# A nanobody interface on quinol monooxygenase

The target is quinol monooxygenase, or possibly a single domain of it, and the binder is a nanobody (VHH).

Target sequence: MYTVAVSFIVPADRRDEFVAAALEDGRRSTADEPGTRAFDLITDAEDPNRFYLYEAYDDEAAFDAHCEGEHFAKFFEAVGGWAEGPTWLLRGTRVADPATV

Starting nanobody: QLQLVESGGGLVQAGGSMRLSCAASGTDRIFFMGWHRQAPGKQRELVARIYKAGTAYDDSVKGRFTISRDNTKNTVYLQMNSLKVEDTAVYYCAAIPSRPSDTRELWDYWGQGTQVTVSS

A model of the two together, with the target as the first chain:
Amino acid sequence: MYTVAVSFIVPADRRDEFVAAALEDGRRSTADEPGTRAFDLITDAEDPNRFYLYEAYDDEAAFDAHCEGEHFAKFFEAVGGWAEGPTWLLRGTRVADPATV
Amino acid sequence: QLQLVESGGGLVQAGGSMRLSCAASGTDRIFFMGWHRQAPGKQRELVARIYKAGTAYDDSVKGRFTISRDNTKNTVYLQMNSLKVEDTAVYYCAAIPSRPSDTRELWDYWGQGTQVTVSS
Repeated sequence: MYTVAVSFIVPADRRDEFVAAALEDGRRSTADEPGTRAFDLITDAEDPNRFYLYEAYDDEAAFDAHCEGEHFAKFFEAVGGWAEGPTWLLRGTRVADPATV
Repeated sequence: QLQLVESGGGLVQAGGSMRLSCAASGTDRIFFMGWHRQAPGKQRELVARIYKAGTAYDDSVKGRFTISRDNTKNTVYLQMNSLKVEDTAVYYCAAIPSRPSDTRELWDYWGQGTQVTVSS
């Protein structure tokens, strides 16, 4: 599994908009895109304006397909004028699937 | 390595149009490209960004500016219409590569900038 983690910083008055857009991207992407396996939105433990996306794909080609897809495009059209990100934290391949170990 | 070269800046009258170009060269694959601007005494601000065909704009330029990409080249354009005096700034092209960098900056690569001056 190809794994991606990124962070965003958002304006305080736009947090609800960001959350709604990110959850919609994750929900639609995992439902509609066969290679998109997981999409988690996470708040930072200390900074309420910082968010993380933790994402899992079948392979790097599936990640590229997500980034070329309509759900990704809608997300960035909605938030990309004011959300600061994505900042790359992690790109890699899972060594083992916890569910099978 | 990625190098960004802006072109197309200059002097234009208010209400006029101008097109900026940003040519990217180098070995890094690009995730995002975008345009920022910095007016004298102000902080650099995002104007527009593009990934594939997806675009996002700062509210102050929506409906007036259009970012686009030539898919056969690593070249991004900013078409600026209905220009206002407040659009006067140095315009910078910027890029985020497809792989993580060891910097903590959102935009890893910057051009030298091109001056846009809008006269009344």

Residues are numbered sequentially along each chain, not by an antibody scheme. The site on the target comprises a helical region from Cys67 to Glu77, a glycine-rich loop from Gly80 to Pro86 and a strand from Thr87 to Arg91, with Arg14 contributed by a separate loop.

All structures and outcomes here are computational predictions, and real binding may differ. Each step makes one change to the incumbent, the best nanobody so far, and is judged against it.

## CDR2 against the helical region and loop

The first step, p.Arg49Ile, replaces a CDR2 arginine that lies against target Phe76 and Gly80 and hydrogen-bonds to the backbone of target Gly80, Ala83 and Gly85. Predicted binding is much weaker, and the starting design remains the incumbent. The model cannot place the variant with confidence. A short, branched hydrocarbon offers nothing to backbone carbonyls, so the loop probably loses its anchor.

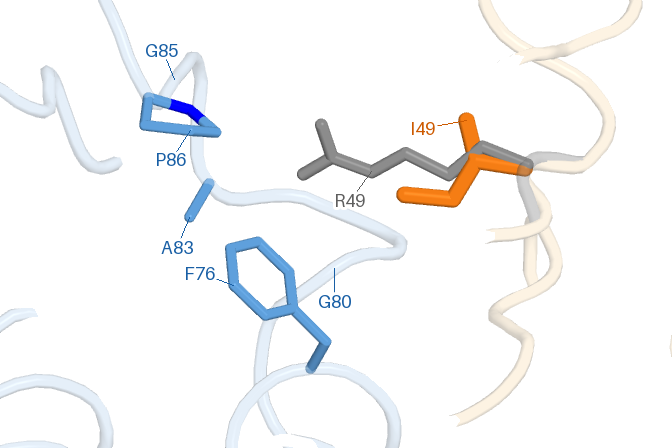
The p.Arg49Ile variant is laid onto the incumbent's pose, with the old side chain in gray, the new one in orange and target Phe76, Gly80, Ala83 and Gly85 in blue. The close-ups each come from a single predicted structure, whose polar contacts are dashed; a bond that most other predictions lack is treated as absent in the text.

Also in CDR2, p.Ala56Lys alters an alanine that rests on target Gly80. The variant underperforms in silico and is set aside. No reliable binding arrangement emerges, perhaps because a long, charged side chain is hard to accommodate so close to the target's backbone.

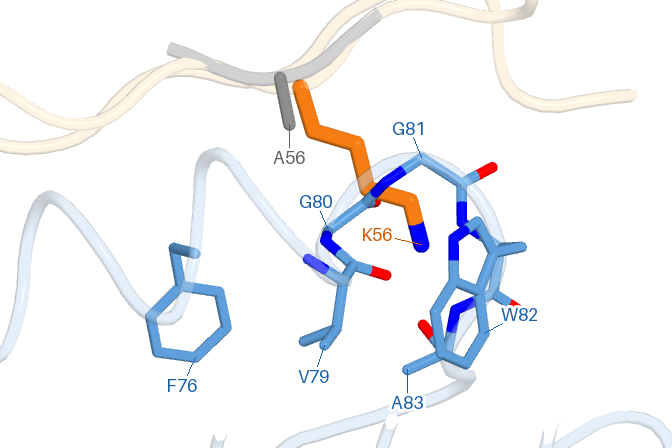
The p.Ala56Lys variant is laid onto the incumbent's pose beside target Phe76 and Val79 to Ala83.

The change p.Gly54Ile adds a side chain at a CDR2 position that makes no consistent contact with the target. Predicted binding is much stronger, and the variant becomes the incumbent. Ile54 lies against target Phe72 and Ala73, where it probably buries nonpolar helical surface that glycine leaves uncovered. Binder Phe31 also gains contact with target Pro86, and binder Pro100 with target Leu90.

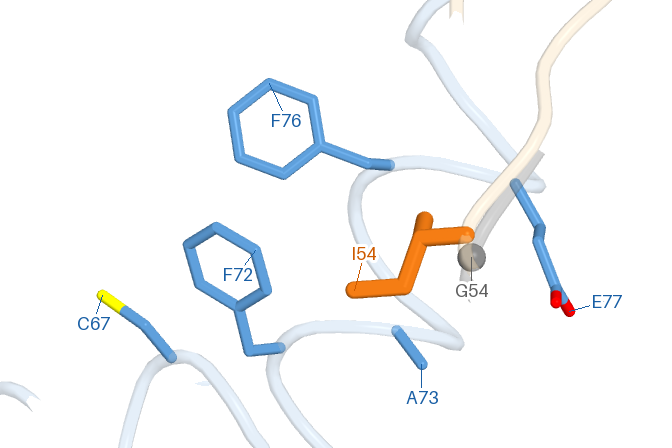
The change p.Gly54Ile is shown with target Phe72, Ala73, Phe76 and Glu77.

## CDR3 and CDR2 across the site

In CDR3, p.Ile96Gln replaces an isoleucine that only grazes target Gly85, Pro86 and Trp88. The change is predicted to strengthen binding and is carried forward. Gln96 hydrogen-bonds to the backbone of target Pro86 and leans on Trp88, although binder Phe31 no longer reaches target Pro86. The gain plausibly comes from an amide that satisfies a backbone group while its slender stem fits beside the indole.

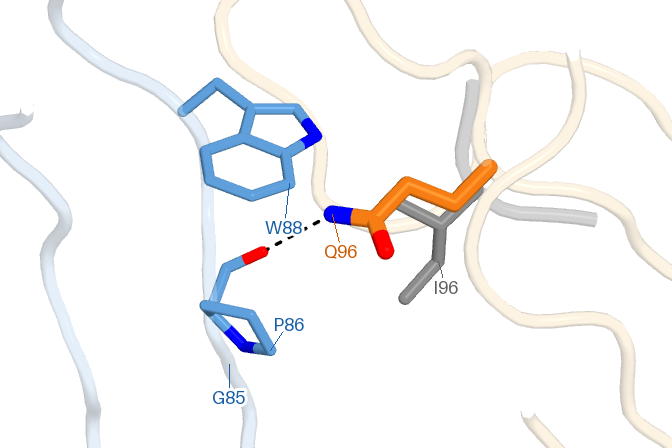
The change p.Ile96Gln is shown with target Gly85, Pro86 and Trp88.

The next step, p.Tyr51Trp, enlarges a CDR2 ring that covers target Cys67 and Phe72. By the model, this variant is less likely to bind, so Tyr51 stays. Tryptophan touches the same residues, and the contacts do not explain the loss, though the larger ring may fit less comfortably.

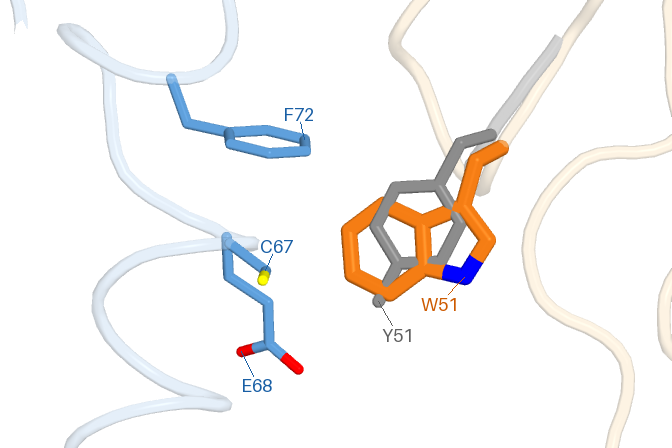
The change p.Tyr51Trp appears beside target Cys67, Glu68 and Phe72.

With p.Tyr57Glu, an acid replaces a CDR2 tyrosine that just brushes target Gly81. Predicted binding is far weaker, and the change is dropped. Glu57 makes the same marginal contact, so the cause is unclear. The tyrosine may support the nanobody's own structure, or a negative charge may be unfavorable here.

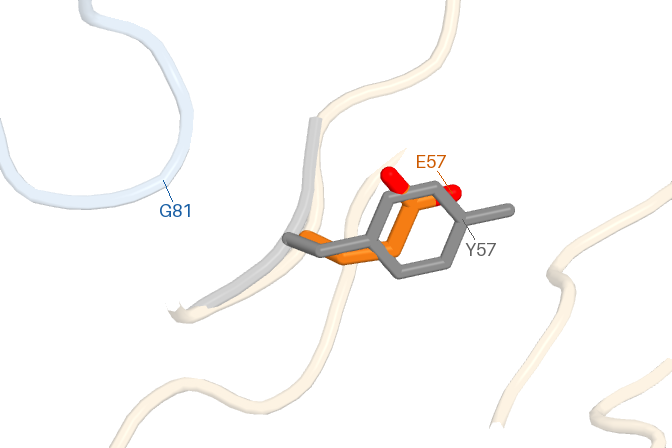
The change p.Tyr57Glu appears beside target Gly81.

The change p.Leu106Phe concerns a CDR3 leucine lying along target Glu84, Gly85 and Pro86. The variant underperforms by a wide margin in silico and is not kept. Phe106 retains target Gly85 and Pro86 but loses Glu84. Farther away, binder Phe31 and Tyr51 leave target Phe72, while binder Ile54 and Ala56 meet target Phe76. This pattern suggests that the bulky ring shifts the whole nanobody.

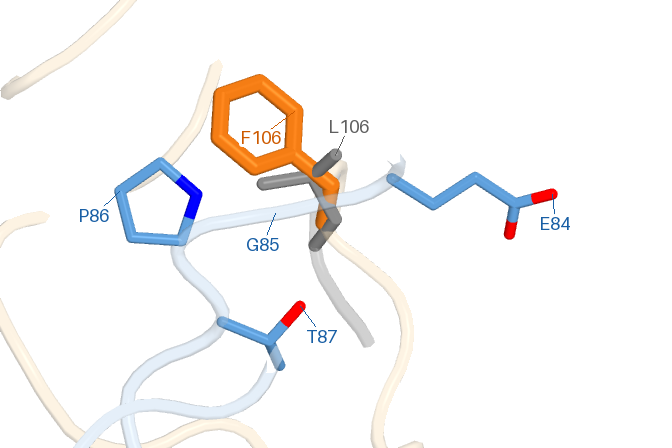
The change p.Leu106Phe is drawn with target Glu84 to Thr87.

Back in CDR2, p.Ala56Val puts a branched side chain where alanine meets target Gly80. It is predicted to weaken binding greatly, and Ala56 is retained. Valine still touches Gly80, but binder Arg49 loses its packing against target Phe76 and Gly80 and its hydrogen bond to Ala83. A new backbone hydrogen bond between binder Ser101 and target Trp88 does not compensate. Together with the lysine result, this implies that position 56 has little room to spare.

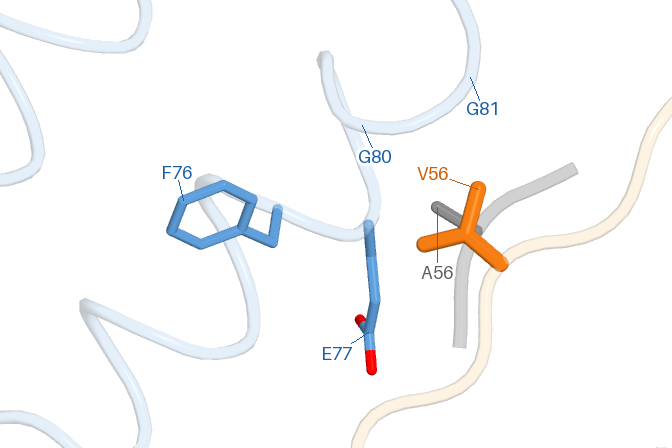
The change p.Ala56Val is drawn with target Phe76, Glu77, Gly80 and Gly81.

In CDR3, p.Pro100Val replaces a proline that, in the incumbent, contacts target Trp88. The variant outperforms in silico and takes over as incumbent. Val100 keeps that contact and extends to target Leu89 and Leu90. Valine is nonpolar and suits an extended backbone, so it probably covers this hydrophobic strand more fully.

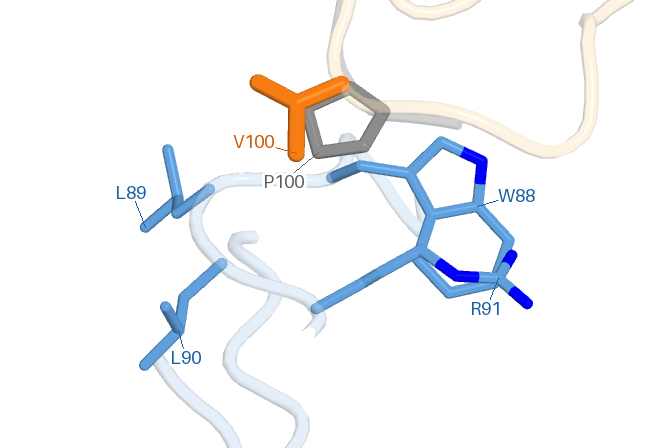
The change p.Pro100Val is shown with target Trp88 to Arg91.

## CDR1 and CDR2 around target Phe72 and Phe76

The change p.Arg49Lys keeps the positive charge of the CDR2 residue that contacts target Phe76 and Gly80 and bonds to the loop backbone. Predicted binding is much weaker, so arginine stays. Lysine reproduces those contacts, but binder Phe31 loses target Cys67 and Phe72, and binder Leu106 loses target Pro86, while binder Ile54 and Ala56 gain target Phe76. The shorter side chain may reach the same backbone groups only by pulling the nanobody out of position.

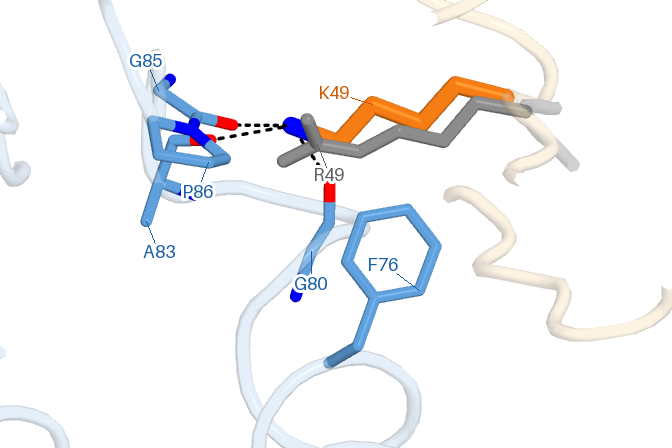
The change p.Arg49Lys appears with target Phe76, Gly80, Ala83 and Gly85.

In CDR1, p.Phe32Leu replaces a ring that spans target Phe76 and Pro86. The model finds the variant far less likely to bind, and the incumbent stands. Leu32 reaches only Phe76. Binder Phe31 loses target Phe72, binder Leu106 loses target Pro86, and the backbone of binder Pro97 loses its hydrogen bond to target Trp88. Binder Tyr51 and Ile54 gain target Phe76, and Ile54 also gains target Glu77. The phenyl ring thus seems to keep the nanobody seated across both helix and loop.

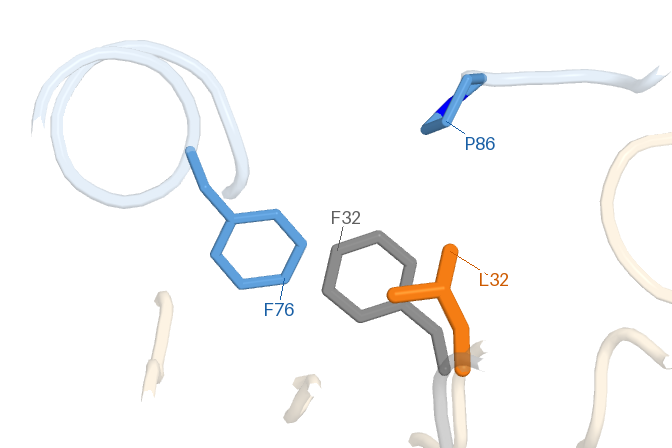
The change p.Phe32Leu appears with target Phe76 and Pro86.

The following step, p.Tyr51Gly, removes the CDR2 side chain lying over target Cys67 and Phe72. Predicted binding weakens sharply, and the change is discarded. Glycine makes no lasting contact, and binder Arg49 loses target Phe76. Uncovered nonpolar surface and a more flexible CDR2 are likely causes, with loss of the ring costing more than its enlargement.

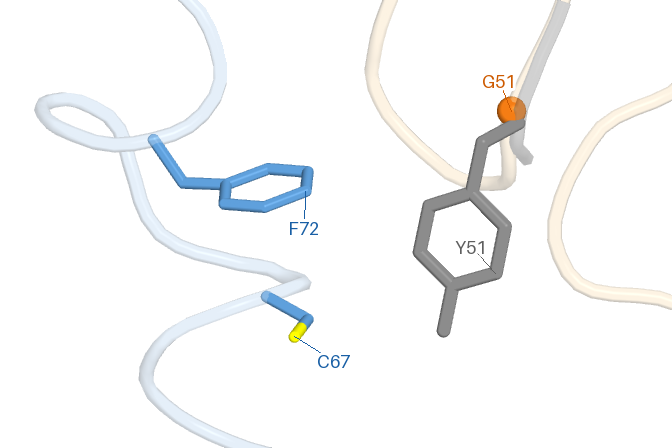
The change p.Tyr51Gly is drawn with target Cys67 and Phe72.

The change p.Phe31Tyr adds a hydroxyl to a CDR1 ring set among target Cys67, Phe72 and Trp88. In silico, the variant underperforms severely, so Phe31 is kept. Of these partners, Tyr31 holds only Trp88. Binder Leu106 also loses target Pro86, although binder Ser98 gains a hydrogen bond to target Arg91. The largely nonpolar surroundings probably offer the hydroxyl neither space nor a good partner.

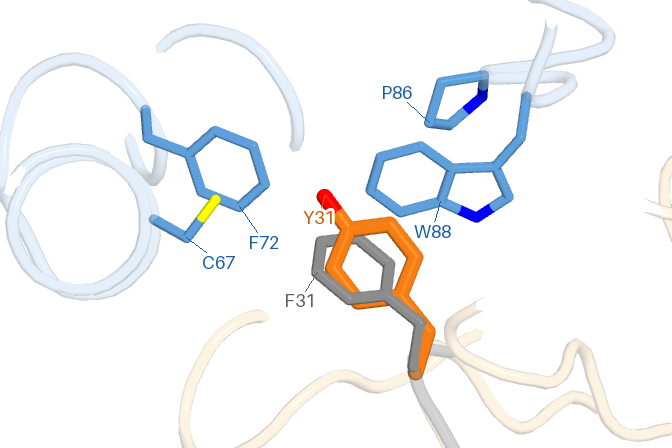
The change p.Phe31Tyr is drawn with target Cys67, Phe72, Pro86 and Trp88.

## The backbone of the target loop

In CDR3, p.Leu106Thr substitutes a small polar residue for the leucine along target Glu84, Gly85 and Pro86. Predicted binding is essentially unchanged, and the incumbent keeps leucine. Thr106 touches target Gly85 and hydrogen-bonds to its backbone and to target Thr87. Meanwhile, binder Arg49 loses target Phe76, and binder Pro97 loses its bond to target Trp88. The new polar contacts appear to offset what is lost.

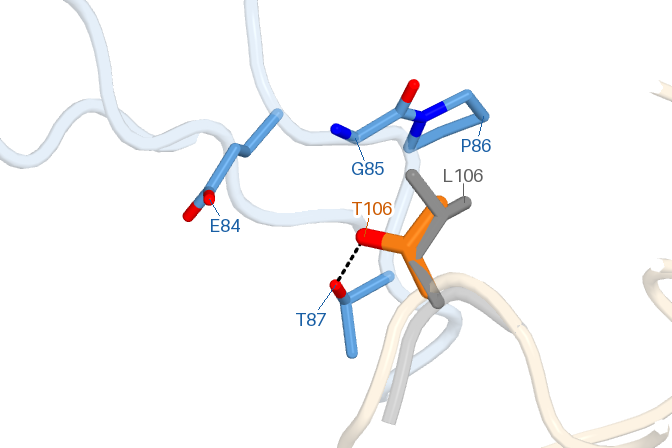
The change p.Leu106Thr is shown with target Glu84 to Thr87.

The change p.Gln96Phe replaces the CDR3 glutamine that bonds to the backbone of target Pro86 and rests on Trp88. The variant is much less likely to bind, by the model, and is not adopted. Phe96 touches target Pro86, Thr87 and Trp88 but cannot supply the hydrogen bond. Binder Ile54, Val100 and Leu106 lose target Phe72, Leu89 and Gly85 respectively, while new contacts form on the helical region. Both the missing bond and displacement by the ring may contribute.

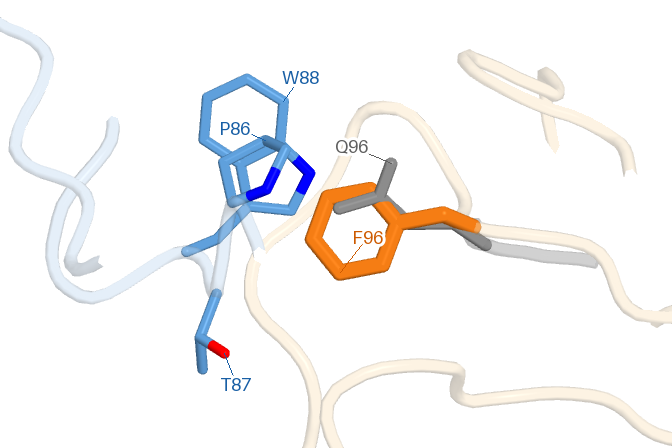
The change p.Gln96Phe is shown with target Pro86, Thr87 and Trp88.

With p.Arg49Met, a long neutral side chain replaces the CDR2 arginine that meets target Phe76 and bonds to the backbone of target Gly80, Ala83 and Gly85. This is predicted to weaken binding greatly, and the incumbent is unchanged. Met49 retains only Phe76, and binder Tyr51 loses target Phe72. Read alongside isoleucine and lysine, the result suggests that this position needs both the reach of arginine and its broad hydrogen-bonding guanidinium group.

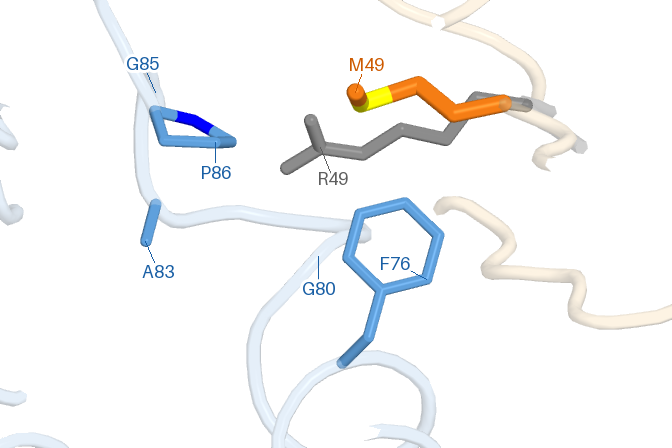
The change p.Arg49Met appears with target Phe76, Gly80, Ala83 and Gly85.

## The interface as a whole

The best design carries p.Gly54Ile, p.Ile96Gln and p.Pro100Val. Its predicted binding is much stronger than that of the starting nanobody, and its interface is modelled with confidence.

Final nanobody: QLQLVESGGGLVQAGGSMRLSCAASGTDRIFFMGWHRQAPGKQRELVARIYKAITAYDDSVKGRFTISRDNTKNTVYLQMNSLKVEDTAVYYCAAQPSRVSDTRELWDYWGQGTQVTVSS

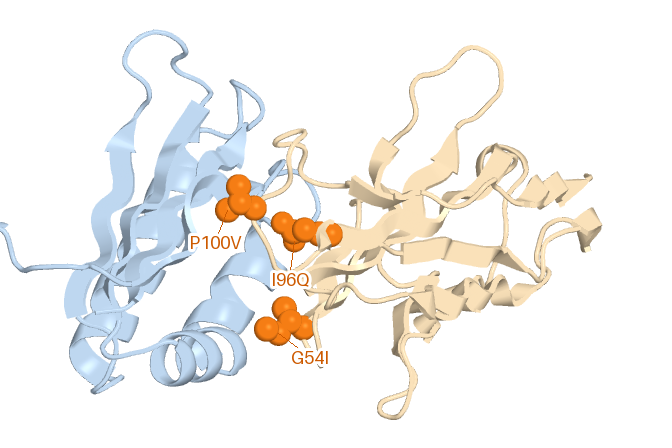
The whole final complex shows the target in pale blue and the binder in pale orange, with side chains that differ from the start as orange spheres.

The predictions favor a binder that covers the target's nonpolar side chains and hydrogen-bonds to the backbone of its loop. Toward the helical region, they favor phenylalanine at binder positions 31 and 32, tyrosine at 51 and an aliphatic residue such as isoleucine at 54. At the loop, they favor arginine at 49, glutamine at 96 and a small alanine at 56, with leucine and threonine about equal at 106. On the strand, valine is preferred to proline at 100. Salt bridges from binder Lys52 to target Glu68 and from binder Asp59 to target Arg14 persist, although no step tests them.

By the model, a binder should avoid extra bulk at 51, 56 and 106, a phenyl ring at 96, a hydroxyl on ring 31 and glutamate in place of Tyr57. It should also keep the rings at 32 and 51, and keep Arg49, for which even lysine is predicted to be a poor substitute.